User: The chemical problem here is mixed charge: the target site sets acidic side chains close to basic ones, with only small greasy patches between, so a charge that suits one neighbour may repel the next. The target is a DUF4136 domain-containing protein from a Verrucomicrobiales bacterium, and the binder is a nanobody.
Target sequence: MKTLLCALLLTATLGCQSGSARVEQLFGGPQTMAALRAPDSTLAWRTSAKFAVKEGTETKGKLADYVILNGPVPVKESISTAIAGLLKKDIYEWNMAKGCEPIPGVAIEYTKGGDKLLIFFCFECDILLTYLNSKRVGGEDFDRIHRALAIEVKKIFTNDPAIQKL
Starting nanobody: QVQLVESGGGLVQPGGSLRLSCAASGILDNIDSMGWYRQAPGKQRELVARSRSYGGTMYADSVKGRFTISRDNDKSTVYLQMNSLKPEDTAVYYCNIRRSDEDTGEEEESWGQGTQVTVSS

Predicted structure:
Amino acid sequence: MKTLLCALLLTATLGCQSGSARVEQLFGGPQTMAALRAPDSTLAWRTSAKFAVKEGTETKGKLADYVILNGPVPVKESISTAIAGLLKKDIYEWNMAKGCEPIPGVAIEYTKGGDKLLIFFCFECDILLTYLNSKRVGGEDFDRIHRALAIEVKKIFTNDPAIQKL
Amino acid sequence: QVQLVESGGGLVQPGGSLRLSCAASGILDNIDSMGWYRQAPGKQRELVARSRSYGGTMYADSVKGRFTISRDNDKSTVYLQMNSLKPEDTAVYYCNIRRSDEDTGEEEESWGQGTQVTVSS
Repeated sequence: MKTLLCALLLTATLGCQSGSARVEQLFGGPQTMAALRAPDSTLAWRTSAKFAVKEGTETKGKLADYVILNGPVPVKESISTAIAGLLKKDIYEWNMAKGCEPIPGVAIEYTKGGDKLLIFFCFECDILLTYLNSKRVGGEDFDRIHRALAIEVKKIFTNDPAIQKL
Repeated sequence: QVQLVESGGGLVQPGGSLRLSCAASGILDNIDSMGWYRQAPGKQRELVARSRSYGGTMYADSVKGRFTISRDNDKSTVYLQMNSLKPEDTAVYYCNIRRSDEDTGEEEESWGQGTQVTVSS
């Protein structure tokens, strides 16, 4: 009785469980966390928003709600693991509002089995957007990992001047 | 070492306004953001507003539309304009700075000593 009441009160009042649960939910649940933790493969693209592409710019199709500028590029396991390590931590400032419309320049797709976790990154806004199997499942800030994430992304797109300026 | 000095706190009636200032000094390389947190007695410290070097600002839902964060980069100073103050805004307000190592991206935080804001009839 006393132990059950303490556990229920801790669950109802503790942010530590909700923090871990919130990260899991951001990425689409436990199924998606497996793809992030131990993917079969990882791909990356250069992307943009349709409204931000200058007239006459050739695009290479769409990736969820965004247009492809270049890619895919295979992501080395060491880089994939480093990025996933940053994303899995509770670094998010929940319940905050930004007045920025994301224009994601980078997309990274973690694949495991039949599941595809696609994450768009807008470094101008520090907003990421998450898609599981082409369906939007979340979005949050990545302010706390901006520079660490940029360091890893530069390793993917080594000959891209815009990425190298991050 | 970074030193942060807050000022501008005080006692104000509900509906009133205050402007907080935070002056940063010391080693200020690679500033990622400057922000304001608050802590009411018996509660956890919470983020109020943050101004980021990589664009934009962010606000807690409870203060959105009433508070405005701004920066003077020449003076390494961040401000919090607080309008339409309510009793629930009563707290110690802390200035925060985040910096990252250029090579590793490892984050460091620094905190001020705090300034009291009291909203009371």
What does the starting design do at this site?

Model: Every structure and every verdict on binding below comes from computation, not from an experiment. Residues are numbered sequentially along each chain, so these are not standard antibody numbers.

The target offers acidic Glu93, Asp126, Asp141 and Asp143, basic Lys98, Arg144 and Arg147, and a greasy patch at Met96 and Ala97. In the starting model, binder Arg52 in CDR2 pairs with Asp143, while Arg98 and Glu107 in CDR3 pair with Glu93 and Arg144. Binder Asp32 in CDR1 pairs with Arg147. Binder Met58 in CDR2 lies against Met96, Lys98 and Asp141, and framework Leu47 covers Glu93 and Met96.

User: Take two charged CDR3 positions first. What does R98D + E107D do?

Model: This variant is predicted to be severely damaging, so the starting design remains the parent. Arg98 had paired with target Glu93 while lying against Arg144, and Glu107 had paired with Arg144. The variant's model is too uncertain to read new contacts. A likely reason is that Asp98 puts a negative charge where Glu93 needs a positive one, but the pair of edits can't be separated.

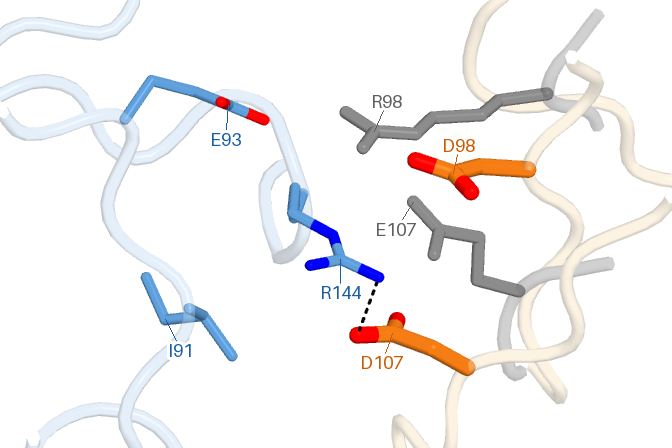
R98D, with the old side chain in gray, the new one in orange and target residues Ile91, Glu93 and Arg144 in blue. Here and below, any dashes link polar atoms that lie close in one sampled model; some don't hold up in repeat predictions, and the text doesn't count them.

User: Now CDR2, with G55R + M58K. Gly55 only grazes target Glu124, and Met58 covers Met96, Lys98 and Asp141. What follows?

Model: The model expects this variant to help greatly, and it becomes the new parent, carrying Arg55 and Lys58. Arg55 now pairs with target Asp126 and lies against His146. Lys58 pairs with Glu93, Asp141 and Asp143 while still covering Met96 and Lys98. Binder Tyr54 loses its contacts with His146 and Arg147. The gain probably comes from placing positive charge among acidic residues, though the two edits share the credit.

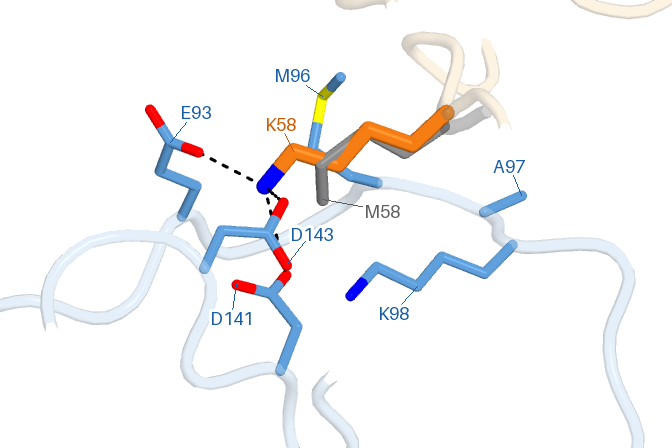
M58K beside target residues Glu93, Met96, Ala97, Lys98, Asp141 and Asp143.

User: What if position 58 becomes aromatic, alongside a CDR3 edit: K58Y + T104L?

Model: It is far less likely to bind, by the model, and the parent keeps Lys58 and Thr104. Lys58 had three acidic partners on the target; Thr104 only grazed Ala148 and Ile151. No dependable pose shows what replaces them. Tyrosine carries no positive charge to answer those acids, which may be the main loss, but T104L could contribute too.

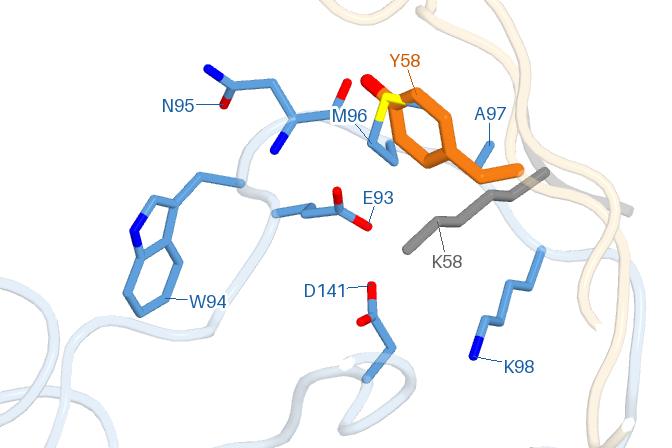
K58Y, laid onto the earlier design's pose, near target residues Glu93 to Lys98 and Asp141.

User: Next is Y59Q + E107V. Tyr59 in CDR2 bonds backbone to backbone with target Ala97, and Glu107 in CDR3 pairs with Arg144. How does the variant fare?

Model: It is superior by the score, by a plain margin, and both edits pass into the parent. Gln59 keeps the backbone bond to Ala97. Val107 gives up the salt bridge but still lies against Arg144. Elsewhere, binder Arg50 gains a salt bridge with target Glu93, while Lys58 no longer lies against Asp143. One ionic contact is thus exchanged for another, and the contacts don't clearly explain the improvement or say which edit drives it.

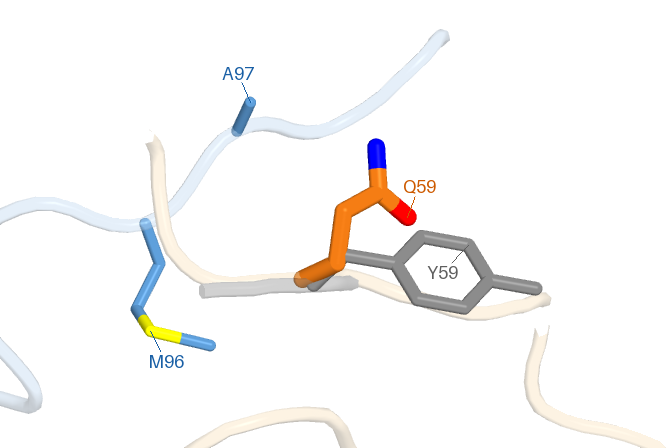
Y59Q beside target residues Met96 and Ala97.

User: Does that Arg50 matter? Consider R50N + G105N, where Gly105 in CDR3 sits lightly near Arg147, Ala148 and Ile151.

Model: The variant is predicted to be severely damaging, and neither edit is kept. Asn50 is polar but uncharged, so it can't replace the salt bridge Arg50 makes with target Glu93. Asn105 also puts a side chain where glycine had none. Either change might be responsible; with no reliable pose, the model doesn't choose between them.

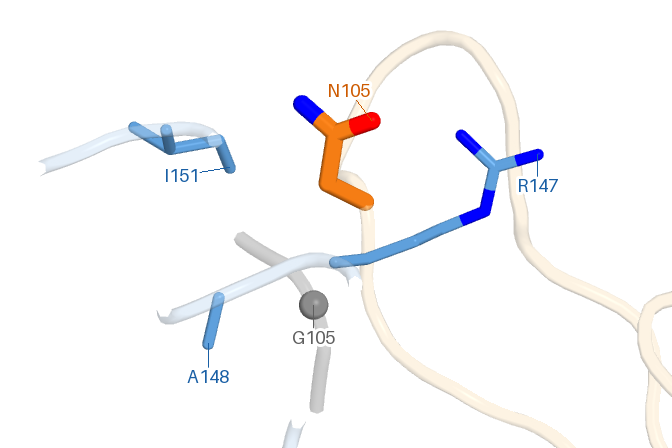
G105N near target residues Arg147, Ala148 and Ile151.

User: What about R55G + K58M, which restores the starting residues at both CDR2 positions while leaving Gln59 and Val107 in place?

Model: This one is expected to hurt, plainly rather than drastically, so Arg55 and Lys58 stay. Gly55 has no steady contact in place of Arg55's salt bridge with Asp126 and its contacts with His146. Met58 still covers Met96, Lys98 and Asp141 but loses all three ionic partners. Binder Asp32 and Tyr54 regain contacts with Arg147 and His146, evidently without making up the difference. Lost charge pairing is the likely reason, shared between two sites.

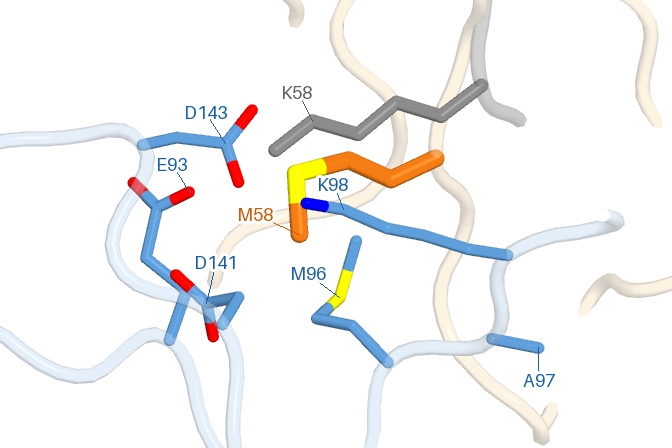
K58M beside target residues Glu93, Met96, Ala97, Lys98, Asp141 and Asp143.

User: Could a neutral polar residue serve at 55? Try R55Q + G105S.

Model: By the model, this variant is much less likely to bind, and the parent stands. Gln55 can't form the salt bridge that Arg55 makes with target Asp126. Yet the earlier variant that lost Arg55 along with Lys58 fell less far, so that loss alone may not account for the size of this drop. G105S may add to it, but the uncertain pose leaves the shares open.

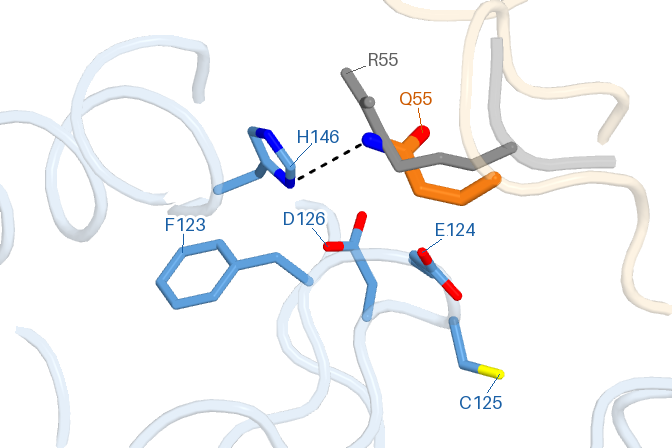
R55Q near target residues Phe123, Glu124, Cys125, Asp126 and His146.

User: Here is a single edit, K58A. What does it show?

Model: It is far inferior by the score, and Lys58 is retained. Because nothing else changes, the loss belongs to this position. Lys58 pairs with target Glu93, Asp141 and Asp143 and covers Met96; Ala58 keeps only a contact with Lys98. Alanine is both uncharged and small, so it probably gives up the ionic pairing and most of the coverage together.

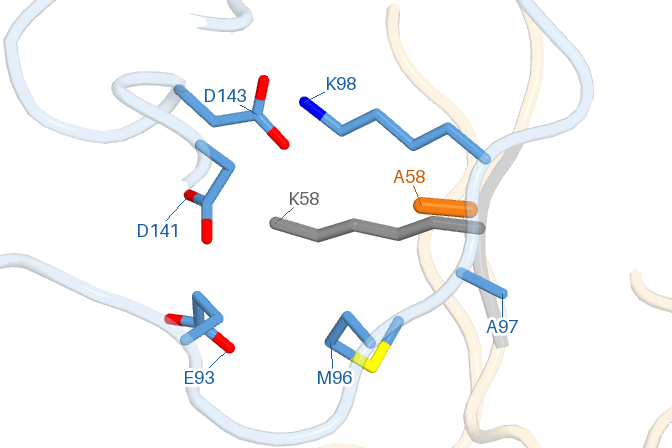
K58A beside target residues Glu93, Met96, Ala97, Lys98, Asp141 and Asp143.

User: Now two small additions in CDR3, S100T + G105A. Ser100 grazes target Arg147, and Gly105 sits near the same helix. Do they help?

Model: No, the variant is predicted to be highly damaging, and neither edit is adopted. The contacts point the other way: Thr100 lies against Arg147, Ala105 reaches Ala148, and Lys58 regains its contact with Asp143. Nothing listed as lost explains the fall. Added bulk may strain the loop's fit, but that is only a guess.

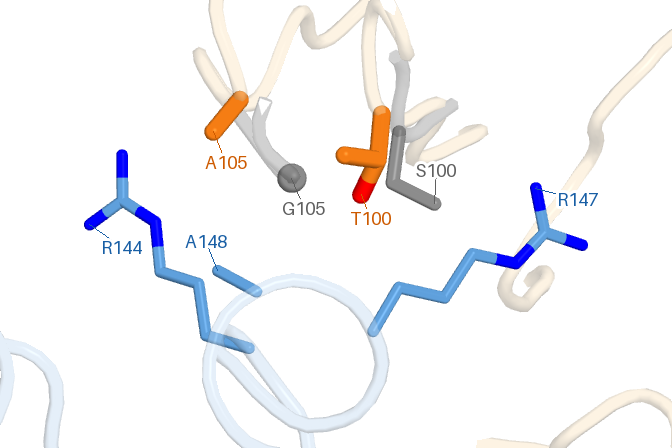
S100T and G105A, with the old binder laid onto the new pose, near target residues Arg144, Arg147 and Ala148.

User: Suppose position 98 keeps its positive charge while a nearby acid turns aromatic: R98K + E102W?

Model: The model expects this to hurt badly, so Arg98 and Glu102 remain. Arg98 pairs with target Glu93 and lies against Arg144, whereas Glu102 only brushes Arg147 and Ile151. The variant yields no trustworthy contacts. Tryptophan is large as well as uncharged, so it could be at fault, but so could the lysine; this pair can't tell them apart.

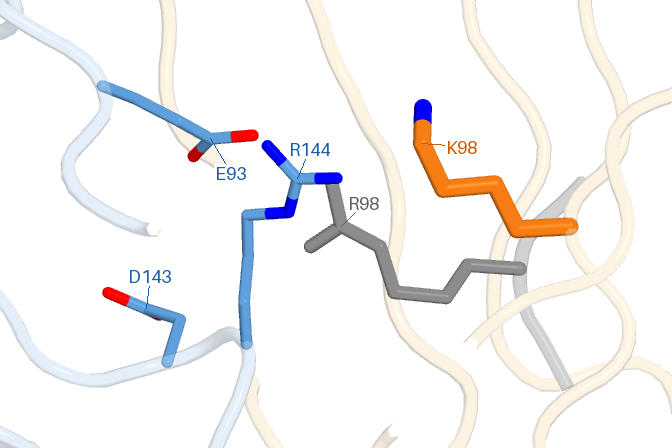
R98K near target residues Glu93, Asp143 and Arg144.

User: And D103G + G105D, which in effect moves an acid along CDR3?

Model: It is far less likely to bind, by the model, and the parent is unchanged. Asp103 had merely grazed target Ile151, and Gly105 had light contact with Arg147, Ala148 and Ile151. An acid at 105 might have been thought to suit Arg147, but no dependable pose shows such a pairing. The old contacts are too slight to explain so large a loss.

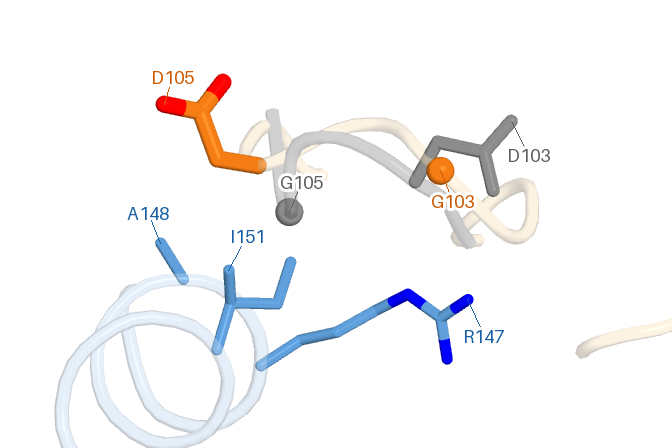
D103G and G105D near target residues Arg147, Ala148 and Ile151.

User: Glu109, late in CDR3, pairs with target Arg144. What does E109G alone do?

Model: It is plainly damaging, by prediction, and Glu109 stays. Gly109 makes no steady contact, and neighbouring Val107 also comes away from Arg144. Lys58 gains a contact with Asp143, which doesn't compensate. The simplest inference is that Arg144 loses its acidic partner.

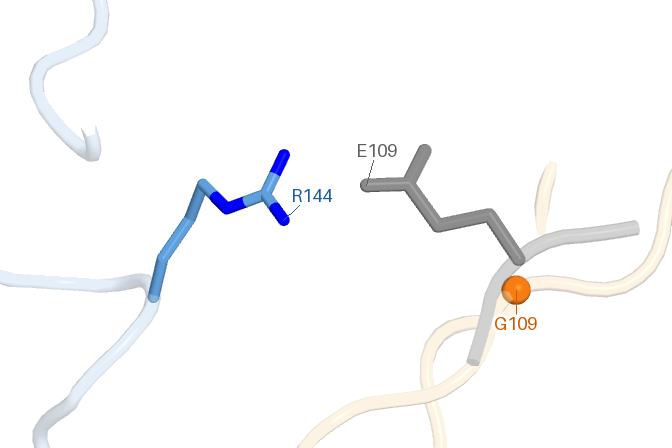
E109G beside target residue Arg144.

User: Can we look at R98K without the tryptophan?

Model: Alone, R98K is still expected to hurt severely, and the parent keeps Arg98. So the lysine is enough to cause a large loss without any change at 102. Both residues are positively charged, so charge alone doesn't satisfy this position. Arginine's larger head group may suit the space between Glu93 and Arg144 better, though no reliable pose confirms that.

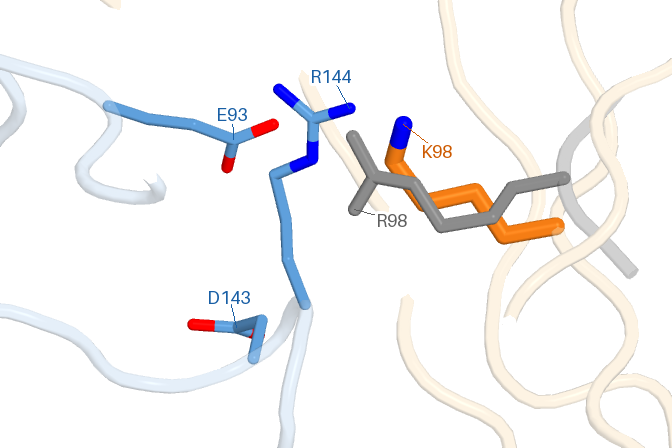
R98K as a lone edit, near target residues Glu93, Asp143 and Arg144.

User: The same swap in CDR2 is R52K. Arg52 pairs with target Asp126 and Asp143, bonds to the backbone of Cys125 and sits close to Lys98. What happens there?

Model: It is predicted to be advantageous, by a plain margin, and Lys52 enters the parent. Lys52 keeps the bond to Cys125's backbone and the pairing with Asp126, and now pairs with Asp141 while lying against Asp143. It remains near Lys98, so that repulsion isn't removed. Binder Arg98 also gains a salt bridge with Asp143. Here lysine seems able to keep the essential charge contacts, perhaps leaving Asp143 freer for Arg98.

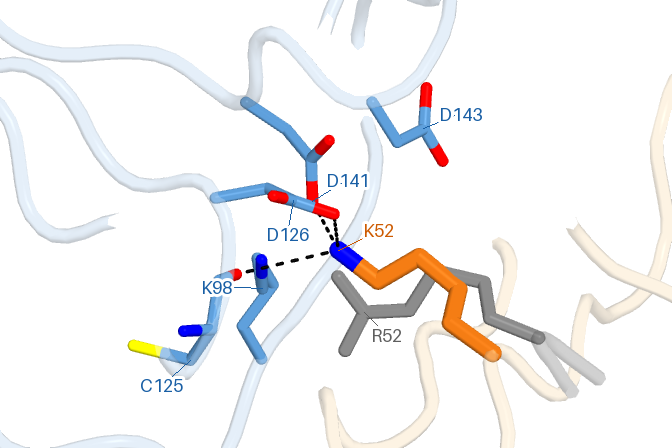
R52K beside target residues Lys98, Cys125, Asp126, Asp141 and Asp143.

User: With Lys52 in place, is Arg55 still needed? Try R55G + D101E.

Model: The variant is inferior by the score, plainly so, and both edits are dropped. Gly55 only skims Glu124 and Cys125, losing the salt bridge with Asp126 and the contacts with His146. Lys52 loses its pairing with Asp126 as well. Binder Asn30 and Tyr54 gain contacts, but not enough to offset this. Glu101 grazes Arg147 just as Asp101 did, so the lost charge pairing at Asp126 is the likelier cause, though not a proven one.

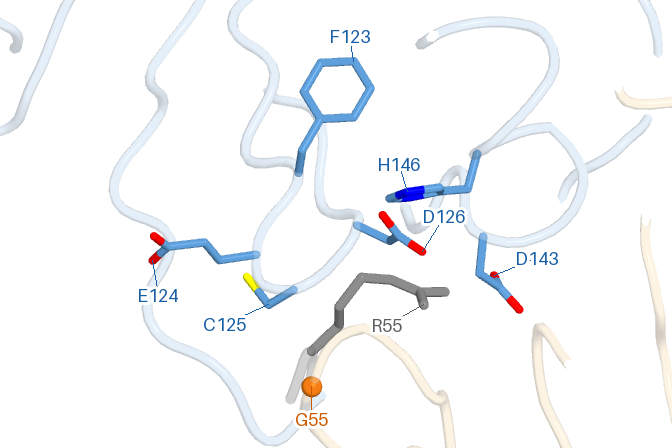
R55G near target residues Phe123, Glu124, Cys125, Asp126, Asp143 and His146.

User: Asp32 in CDR1 now only grazes target Asp143 and His146. Is D32S tolerated?

Model: Not by the model: it is expected to hurt, by a plain margin, and Asp32 stays. Ser32 makes no steady contact, but Asp32 was making very little, and its neighbour Asp143 is also acidic. The contacts therefore don't explain the result.

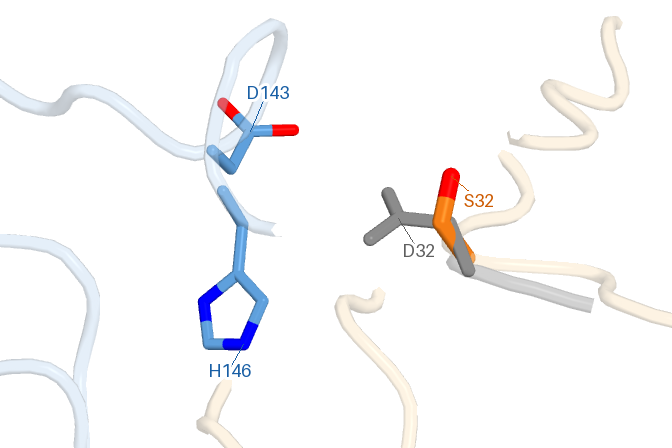
D32S near target residues Asp143 and His146.

User: Finally, G105D + E109D: an acid added at 105, and a shorter one at 109. What is the verdict?

Model: This variant is predicted to be severely damaging, and the parent survives intact. Glu109 had paired with target Arg144. Asp109 keeps the charge on a shorter side chain, which may not reach as well, while Asp105 replaces a glycine. No dependable pose remains to divide the blame.

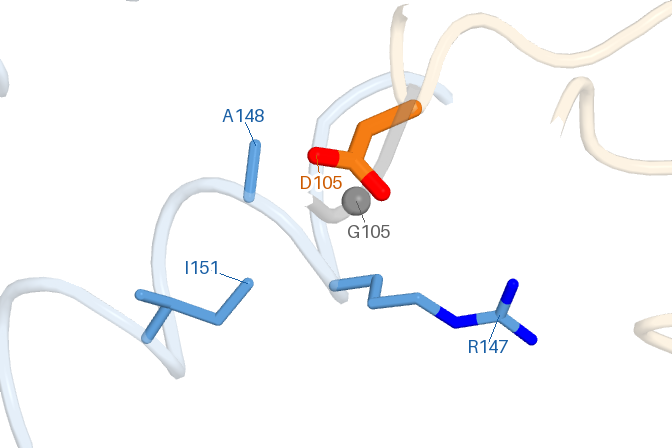
G105D near target residues Arg147, Ala148 and Ile151.

User: Which design comes out best overall?

Model: The R52K variant does. It carries G55R, M58K, Y59Q, E107V and R52K, and is predicted to be far superior to the start.
Final nanobody: QVQLVESGGGLVQPGGSLRLSCAASGILDNIDSMGWYRQAPGKQRELVARSKSYRGTKQADSVKGRFTISRDNDKSTVYLQMNSLKPEDTAVYYCNIRRSDEDTGEVEESWGQGTQVTVSS

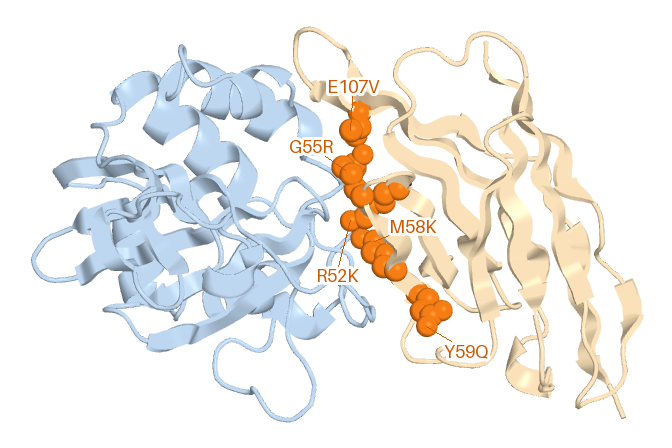
The whole final complex, with the target in pale blue, the binder in pale orange and the side chains that differ from the start as orange spheres.

User: So what does this target want from a binder?

Model: The predictions favor positive side chains facing the acidic cluster. Lysine at 58 is the best supported: it answers Glu93, Asp141 and Asp143, and alanine alone costs a great deal. Tyrosine and methionine also lose there, though each came with another edit. At 55, arginine reaching Asp126 and His146 is favored over glycine or glutamine, again only in paired tests. Arg50 pairs with Glu93, but its one test also changed Gly105.

Positive residues aren't interchangeable. Position 98 wants arginine, since lysine alone is predicted to be severely damaging, whereas position 52 does better with lysine.

Arg144 wants an acid at 109; removing it is expected to hurt, and shortening it is unproven. At 107, valine is acceptable in the company of Y59Q. Glutamine at 59 keeps the backbone bond to Ala97. Asp32 is worth keeping, for reasons the contacts don't show.

Avoid stripping charge from 58, and be wary of filling position 105: every variant that replaced its glycine fell far, though always with a second edit. More contacts don't guarantee a better prediction, as S100T + G105A shows.